The target, a helix-turn-helix transcriptional regulator from Actinomycetes: MATQLAEACPIVEVLDHVAGKWSIGIIVAAANGPVRFTELERTVEGISRRMLTLNLRKLERDGLLVRTVYPTVPPKVEYTLTDMARELYASLSGLLGWAERHRGEIACARAVYDAAS

The starting design, an 84-residue minibinder: SSEKERRDALMLFRFNARNLEEQLGVDTRPYMGIYRRIKAGDEELGEEFYLALHDIIVPEDYESEQDFLRVFLKMLKRFKRKYQ

Predicted starting complex, target first:
């Protein structure tokens, strides 16, 4: 009991860093190659520019994204998944598919439950 | 990291200041104090400068290089007033 709880805390801490609503969406949006900020802004539904900026910095800090800056006028900035992030994406693919297949059922179940309160 | 943001800030400052001079005839000497402080290792100023620059880069809605350079110059003027 205590040993399993102690081992689970570090794993949960890592998941808290990478499993955020915005972090997963950004990783998915960048899975097919380098992406620009405006492309992410359009693709990650509902994210504000401020939240995108903050989450991109977080993902870079966590070693999940690399930012590349090109000296043009205007400058160009691209974001690319690291190898670690690609492994994370592969691990998440099945779970994301499960969520997509079942999200209507989950929403329905929640509505039924909430109405019976 | 802060250090990567500082290096990117220095690189982008040099490149865009050169283009201000070449394309718009702007004298950039009044703004070089900012550059020198960042180069000397002021990481907080470097980070703040990079983030401000990022905010004007990411819209990607400029009709010309000169339109961007005018916005960049406005940013430099704001920083000069605040930090010099």
């Amino acid at each position: 009991m205590a040993t399993q709880l102690a081992e689970a805390c570090p794993i949960v801490e890592v998941l808290d860093h990478v499993a955020g609503k915005w972090s997963i969406g950004i990783i998915v949006a960048a899975a097919n190659g380098p992406v620009r900020f405006t492309e992410l802004e359009r693709t990650v539904e509902g994210i504000s520019r401020r939240m995108l900026t903050l989450n991109l910095r977080k993902l870079e800090r966590d070693g999940l994204l690399v930012r590349t800056v090109y000296p043009t006028v205007p400058p160009k900035v691209e974001y690319t998944l690291t190898d670690m992030a690609r492994e994370l994406y592969a691990s998440l693919s099945g779970l994301l598919g499960w969520a997509e297949r079942h999200r209507g059922e989950i929403a329905c179940a929640r509505a039924v439950y909430d109405a019976a309160s | 990291s802060s250090e990567k943001e500082r290096r990117d800030a220095l690189m982008l400052f040099r490149f865009n200041a050169r283009n201000l001079e070449e394309q718009l005839g702007v004298d950039t000497r009044p703004y070089m104090g900012i550059y020198r402080r960042i180069k000397a290792g002021d990481e907080e100023l470097g980070e703040e400068f990079y983030l401000a620059l990022h905010d004007i880069i990411v819209p990607e809605d400029y009709e010309s290089e000169q339109d961007f350079l005018r916005v960049f110059l406005k940013m430099l003027k704001r920083f000069k007033r605040k930090y010099q």

The site on the target includes helix residues F37, T53, R57 and E60, strand residues R67, V69 and Y79, and a largely nonpolar loop made of P71, T72, V73, P74 and P75. All structures and outcomes here are computed rather than measured, so read every effect on binding as a prediction. Each round makes one or more swaps in the incumbent, the best design so far, and is judged against it.

## Round 1

Problem: What does F15->Y in binder helix 1 do?

Solution: Predicted binding is about the same, and the starting design stays. Both rings rest against target P71, T72 and V73. The tyrosine hydroxyl adds a hydrogen bond to the P71 backbone, which may only repay the cost of taking that hydroxyl out of water.

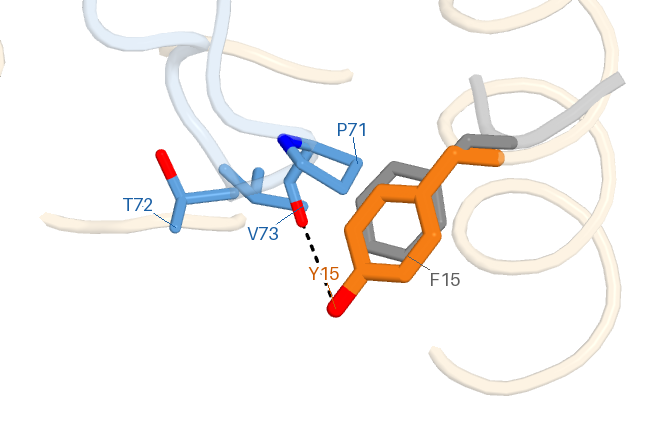
F15->Y, with the old side chain in gray, the new one in orange, and target P71, T72 and V73 in blue. Here and below, any dashes link polar atoms that lie close in one sampled model; the text goes by what most predictions agree on, which may be fewer bonds.

## Round 2

Problem: How does E65->I in binder helix 4 fare?

Solution: The swap is expected to hurt and is dropped. Glutamate and isoleucine both touch target V73, so the extra hydrophobicity finds no new partner. A flexible, charged side chain may suit this spot better, lying against the valine while its tip stays in water.

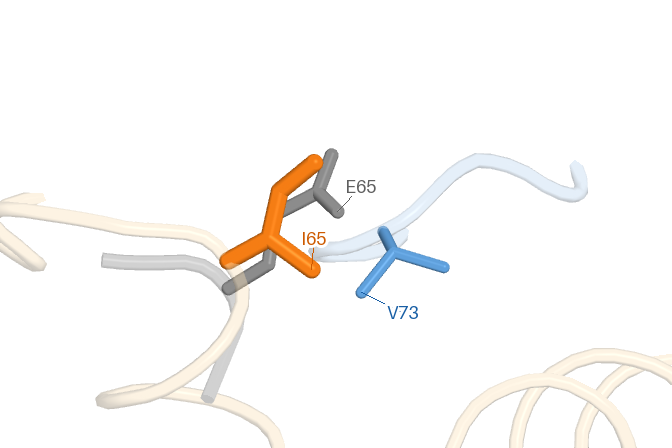
E65->I beside target V73.

## Round 3

Problem: What follows from pairing D8->A with L12->F in binder helix 1?

Solution: A large predicted loss follows, and neither is kept. In the incumbent, D8 forms a salt bridge with target R67 and touches V69, while L12 nestles against target V69 and P75. The variant cannot be placed reliably on the target. The lost charge pair or crowding by the ring could be responsible.

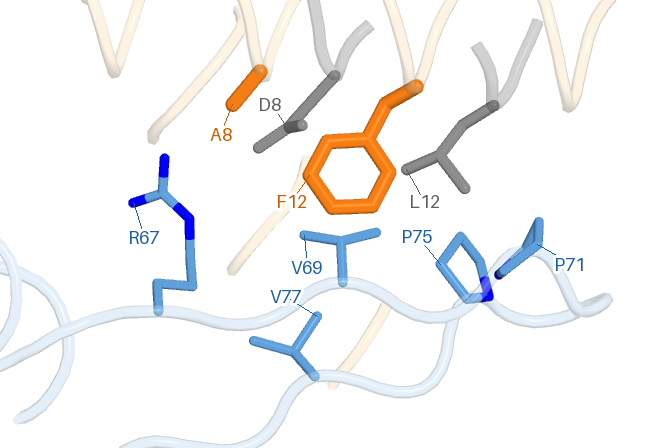
D8->A and L12->F with target R67, V69, P71, P75 and V77.

## Round 4

Problem: What if binder helix 1 takes K4->F and E5->Q?

Solution: The variant is a poorer predicted binder and is set aside. Binder K4 normally hydrogen bonds to the backbone of target R67, despite their like charges, and binder E5 pairs with target R57. The new binding arrangement is uncertain, so blaming the removal of these polar links is only an inference.

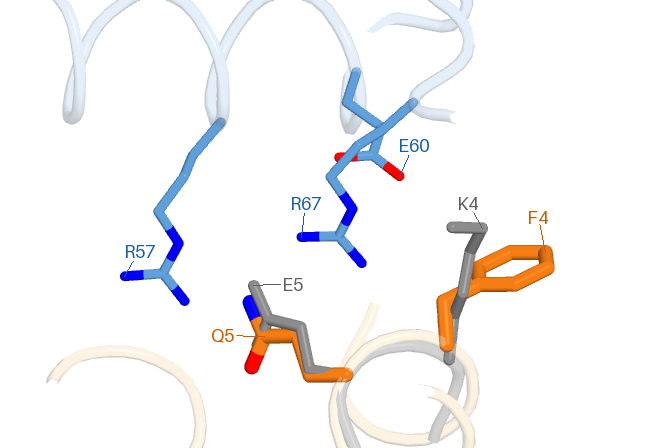
K4->F and E5->Q, laid onto the incumbent's pose, near target R57, E60 and R67.

## Round 5

Problem: How does the design respond to N16->I in binder helix 1?

Solution: It becomes a better predicted binder, and I16 joins the incumbent. Asparagine only grazes target T72, V73 and P75, whereas isoleucine settles against P75. A compact, branched hydrocarbon plausibly fits the proline ring better than a polar amide does. The gain comes even though binder E5 now lies near the like-charged target E60.

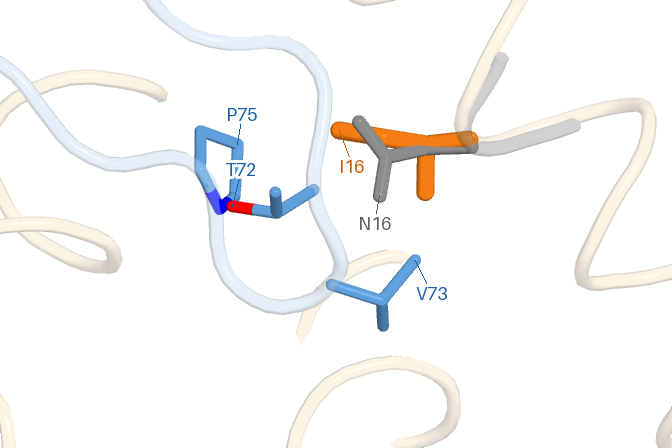
N16->I with target T72, V73 and P75.

## Round 6

Problem: What is the effect of E5->W in binder helix 1?

Solution: This is a predicted loss, so E5 stays. Tryptophan removes the possible repulsion from target E60, but gives up the salt bridge to target R57 and merely brushes R57 and R67. The charge pair appears to be worth more than a large ring with little to lean on.

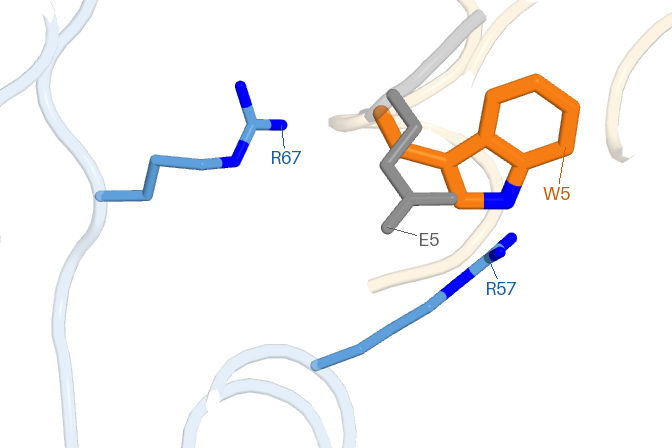
E5->W near target R57 and R67.

## Round 7

Problem: What happens when F15->Y in binder helix 1 comes with L69->F in helix 4?

Solution: Together they are expected to hurt, and the incumbent stands. Y15 keeps its loop contacts and again bonds to the backbone of target P71. Binder F69 touches target V73 as leucine does, and binder F68 now reaches V73 too. Round 1 casts suspicion on L69->F, but that swap is not tested alone, and the contacts do not explain the loss.

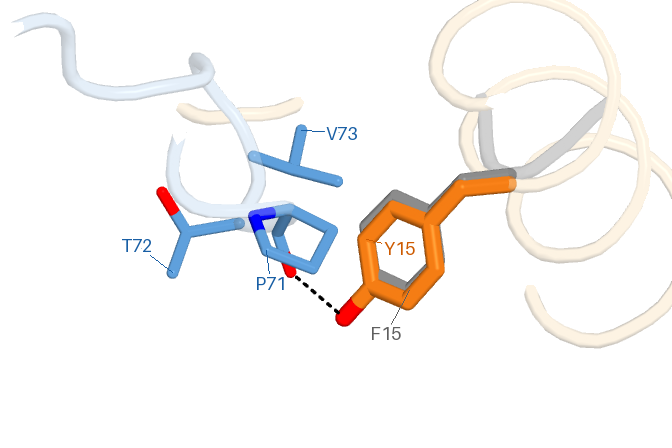
F15->Y with target P71, T72 and V73.

## Round 8

Problem: Where do E47->Q and Y50->S in binder helix 3 lead?

Solution: Predicted binding hardly moves, and the pair is not adopted. E47's salt bridge to target R57 disappears, as do Y50's hydrogen bond and packing with target R67, and neither replacement finds a lasting partner. Meanwhile binder H54 gains a hydrogen bond to target T53, and binder E5 is no longer close to target E60. These shifts may compensate, or the lost contacts may contribute little.

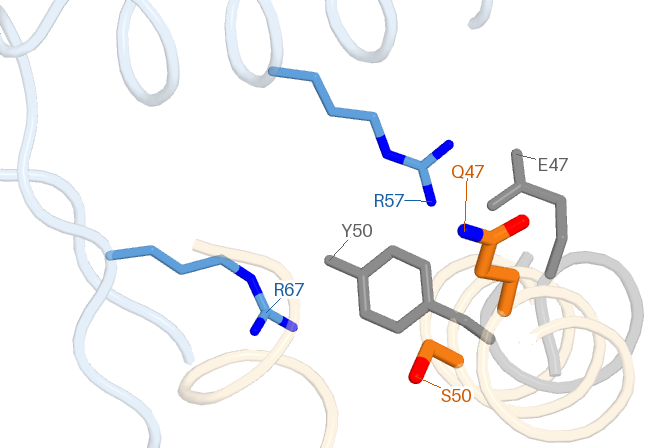
E47->Q and Y50->S with target R57 and R67.

## Round 9

Problem: How do D8->K and L12->V in binder helix 1 turn out?

Solution: They make a far poorer predicted binder with no dependable pose, and are discarded. Lysine puts a positive charge where D8 pairs with target R67, and valine shortens a side chain that reaches target V69, P71 and P75. Repulsion and a packing gap are both plausible, but their effects cannot be separated.

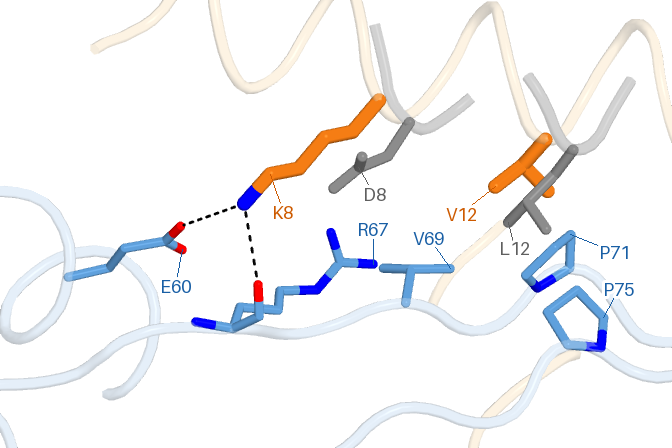
D8->K and L12->V with target E60, R67, V69, P71 and P75.

## Round 10

Problem: What comes of K4->D in binder helix 1 plus F68->I in helix 4?

Solution: The predicted loss is large, and the incumbent holds. The model cannot settle on where this variant sits. Aspartate cannot donate K4's hydrogen bond to the backbone of target R67, and isoleucine lacks the flat face that F68 presents to target P74 and P75. Either change could do the damage.

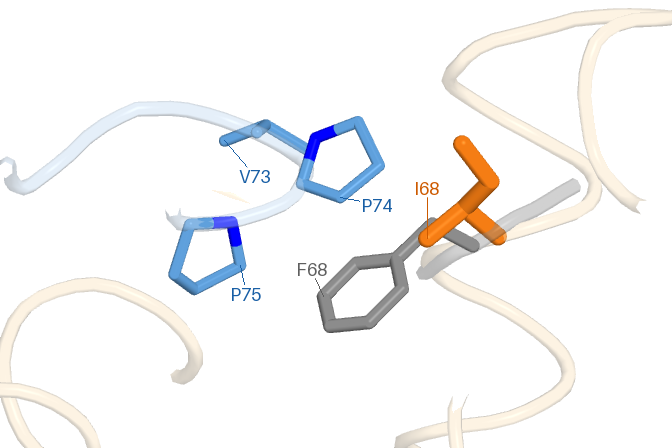
F68->I, laid onto the incumbent's pose, beside target V73, P74 and P75.

## Round 11

Problem: What does F68->E in binder helix 4 do by itself?

Solution: It is expected to hurt badly, so F68 remains. The variant's placement is again unclear, but here a single swap is responsible. Aromatic rings stack well on prolines, and a carboxylate is probably a poor substitute against target P74 and P75, which offer no countercharge.

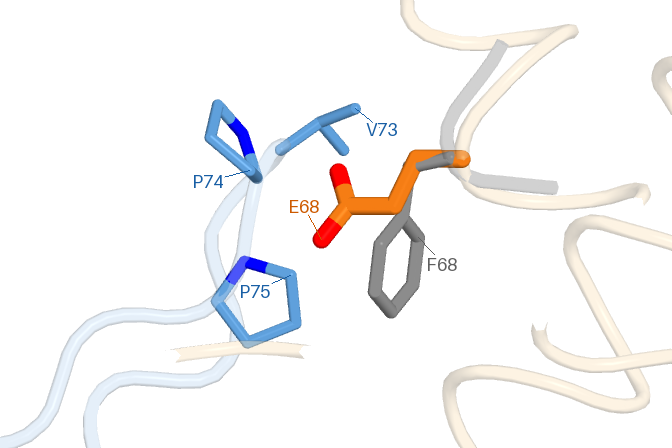
F68->E with target V73, P74 and P75.

## Round 12

Problem: How does binder helix 3 take H54->D and I57->M?

Solution: The result is a predicted loss, and both are dropped. H54 lies against target F37 and T53, whereas aspartate pairs with target R67. Methionine keeps isoleucine's contact with target P75 and adds V77. Binder K4 is no longer near R67's charge, but binder D8 loses its bridge to that arginine, suggesting that the new salt bridge displaces an existing one.

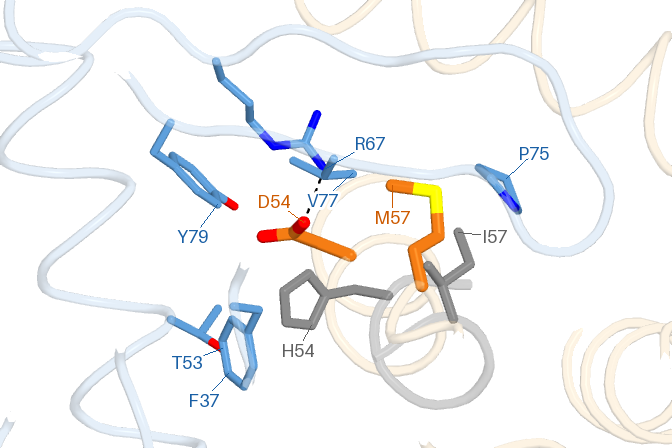
H54->D and I57->M with target F37, T53, R67, P75, V77 and Y79.

## Round 13

Problem: What about E65->V in binder helix 4?

Solution: Valine gives a poorer predicted binder and is not kept. It still touches target V73, and binder F68 picks up that contact too, so packing offers no clear explanation. Valine and isoleucine both remove a charge and branch close to the backbone, which helices tend to disfavor. Either feature could link this result to round 2.

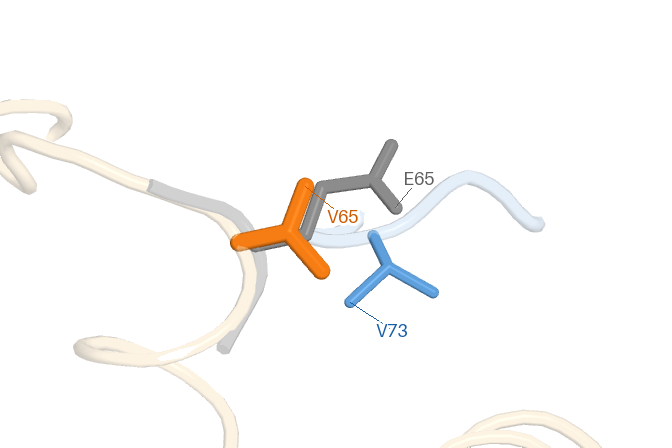
E65->V beside target V73.

## Round 14

Problem: What results from I57->T in binder helix 3?

Solution: The swap is expected to help, and T57 is carried forward alongside I16. Threonine preserves isoleucine's contact with target P75, while binder F68 gains one with target V73. A smaller, more polar side chain may let the loop seat more comfortably. The F68 contact also appears in losing variants, so it is not a sufficient explanation.

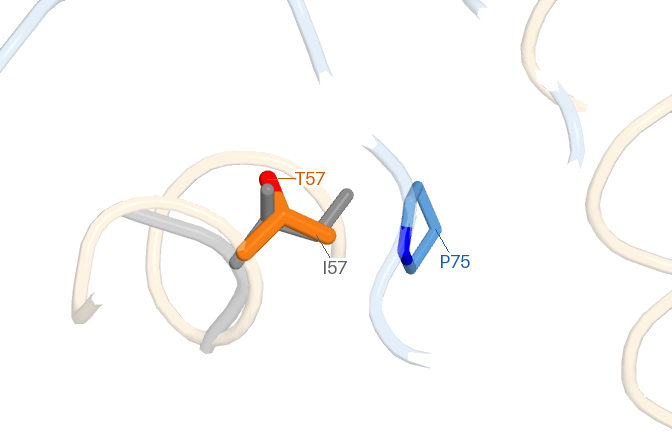
I57->T beside target P75.

## Round 15

Problem: What if binder helix 3 carries L51->Y and H54->R?

Solution: This variant is a poorer predicted binder, and the incumbent stays. L51 only skims target T53 and R57, while tyrosine lies along R57 and hydrogen bonds to it. Arginine trades H54's contacts with target F37 and T53 for a salt bridge to target E60, and presses against the like-charged target R67. That repulsion and the lost histidine contacts may outweigh the new bonds.

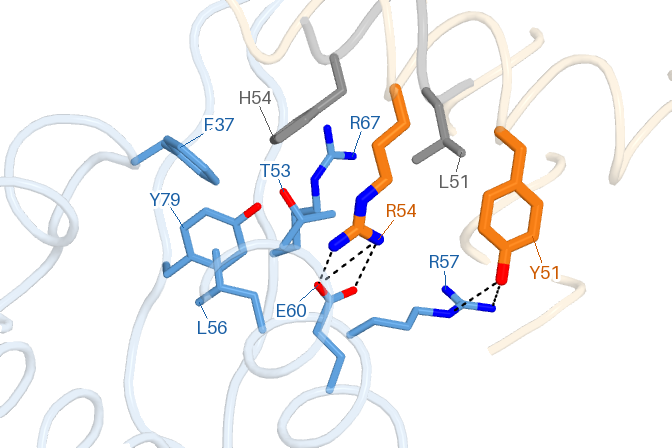
L51->Y and H54->R with target residues including F37, T53, R57, E60 and R67.

## Round 16

Problem: How does I16->M in binder helix 1 compare?

Solution: It brings a predicted loss, so I16 is retained. Methionine touches target V73 in addition to P75, yet its flexible chain probably costs more to hold still. Shape seems to matter here as well as hydrophobicity.

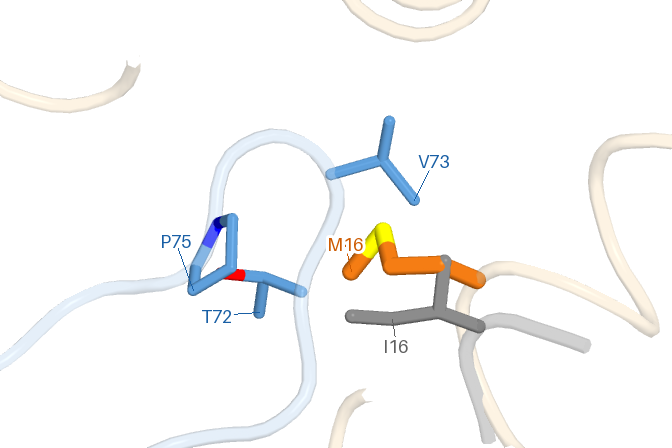
I16->M with target T72, V73 and P75.

## Round 17

Problem: What do E48->D and P59->A in binder helix 3 produce?

Solution: They produce a predicted gain, and both enter the incumbent. Position 48 has no persistent target contact before or after. P59 has none either, and alanine only grazes target R49. Binder E60 even loses its packing and salt bridge with target R36. The contacts do not account for the gain. Removing proline might relax the helix end, but neither swap can be credited alone.

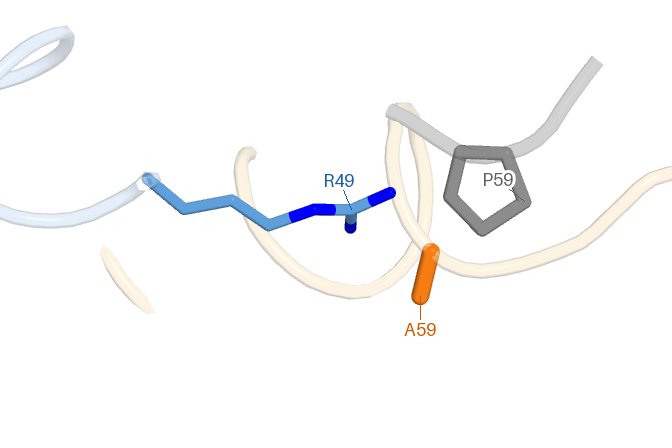
P59->A near target R49, with the old binder laid onto the new pose.

## Round 18

Problem: How do L12->I in binder helix 1 and E65->K in helix 4 play out?

Solution: The prediction is essentially level, so neither is adopted. Isoleucine keeps leucine's contacts with target V69 and P75, and lysine touches target V73 as glutamate does, though binder I16 loses its hold on P75. Unless the swaps offset each other, position 65 seems to accept either charge.

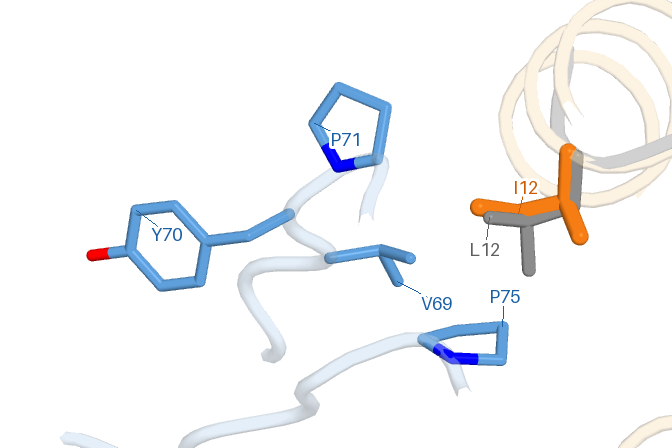
L12->I with target V69, Y70, P71 and P75.

## Round 19

Problem: What does F15->Y in binder helix 1 do in the present incumbent?

Solution: It is expected to make little difference, and F15 stays. Tyrosine covers the same target residues, P71, T72 and V73, this time without the hydrogen bond. The hydroxyl appears to add little whether it bonds or not.

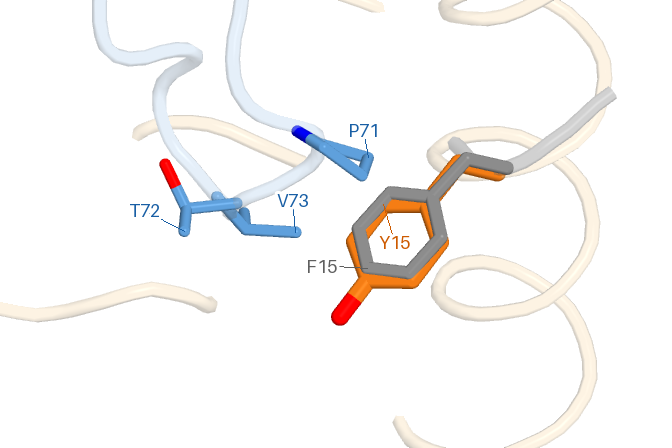
F15->Y beside target P71, T72 and V73.

## What the target wants

The best design overall carries N16->I, E48->D, I57->T and P59->A: SSEKERRDALMLFRFIARNLEEQLGVDTRPYMGIYRRIKAGDEELGEDFYLALHDITVAEDYESEQDFLRVFLKMLKRFKRKYQ

It is a far better predicted binder than the starting design, and its interface is modeled with confidence.

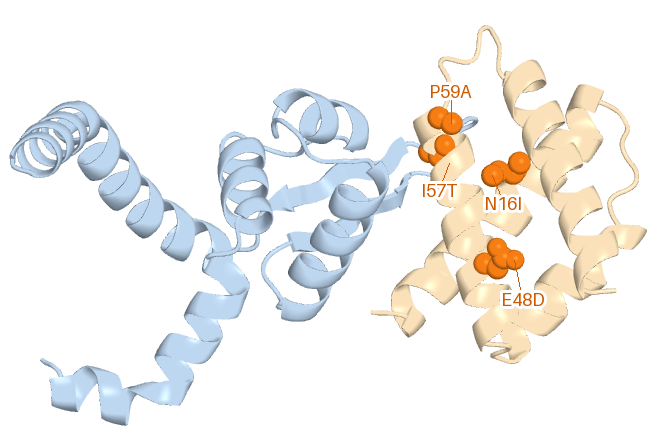
The final complex, with the target in pale blue, the binder in pale orange, and side chains that differ from the start as orange spheres.

The predictions favor well-fitted nonpolar cover for the target's loop from P71 to P75. The clearest case is binder F68, whose ring meets target V73, P74 and P75 and cannot be traded for glutamate. Around it, they favor isoleucine over asparagine or methionine at binder position 16, and threonine over isoleucine at 57. They accept phenylalanine or tyrosine at 15 and apparently leucine or isoleucine at 12. Position 65 does better with a long, charged side chain than with a branched hydrophobic one.

Across the rest of the site, the favored design sets acidic binder residues against target arginines, E5 with R57 and D8 with R67. It also keeps binder K4 bonded to the backbone of target R67, and binder H54 against target F37 and T53. The evidence for K4, D8, L12 and H54 comes only from paired swaps, as does that for D48 and A59, which have little or no target contact.

The predictions argue against disturbing binder D8 and L12 together, placing a positive charge against target R67, or adding an acid that competes for it. Extra contacts alone are a poor guide, since several variants gain them with no improvement in predicted binding.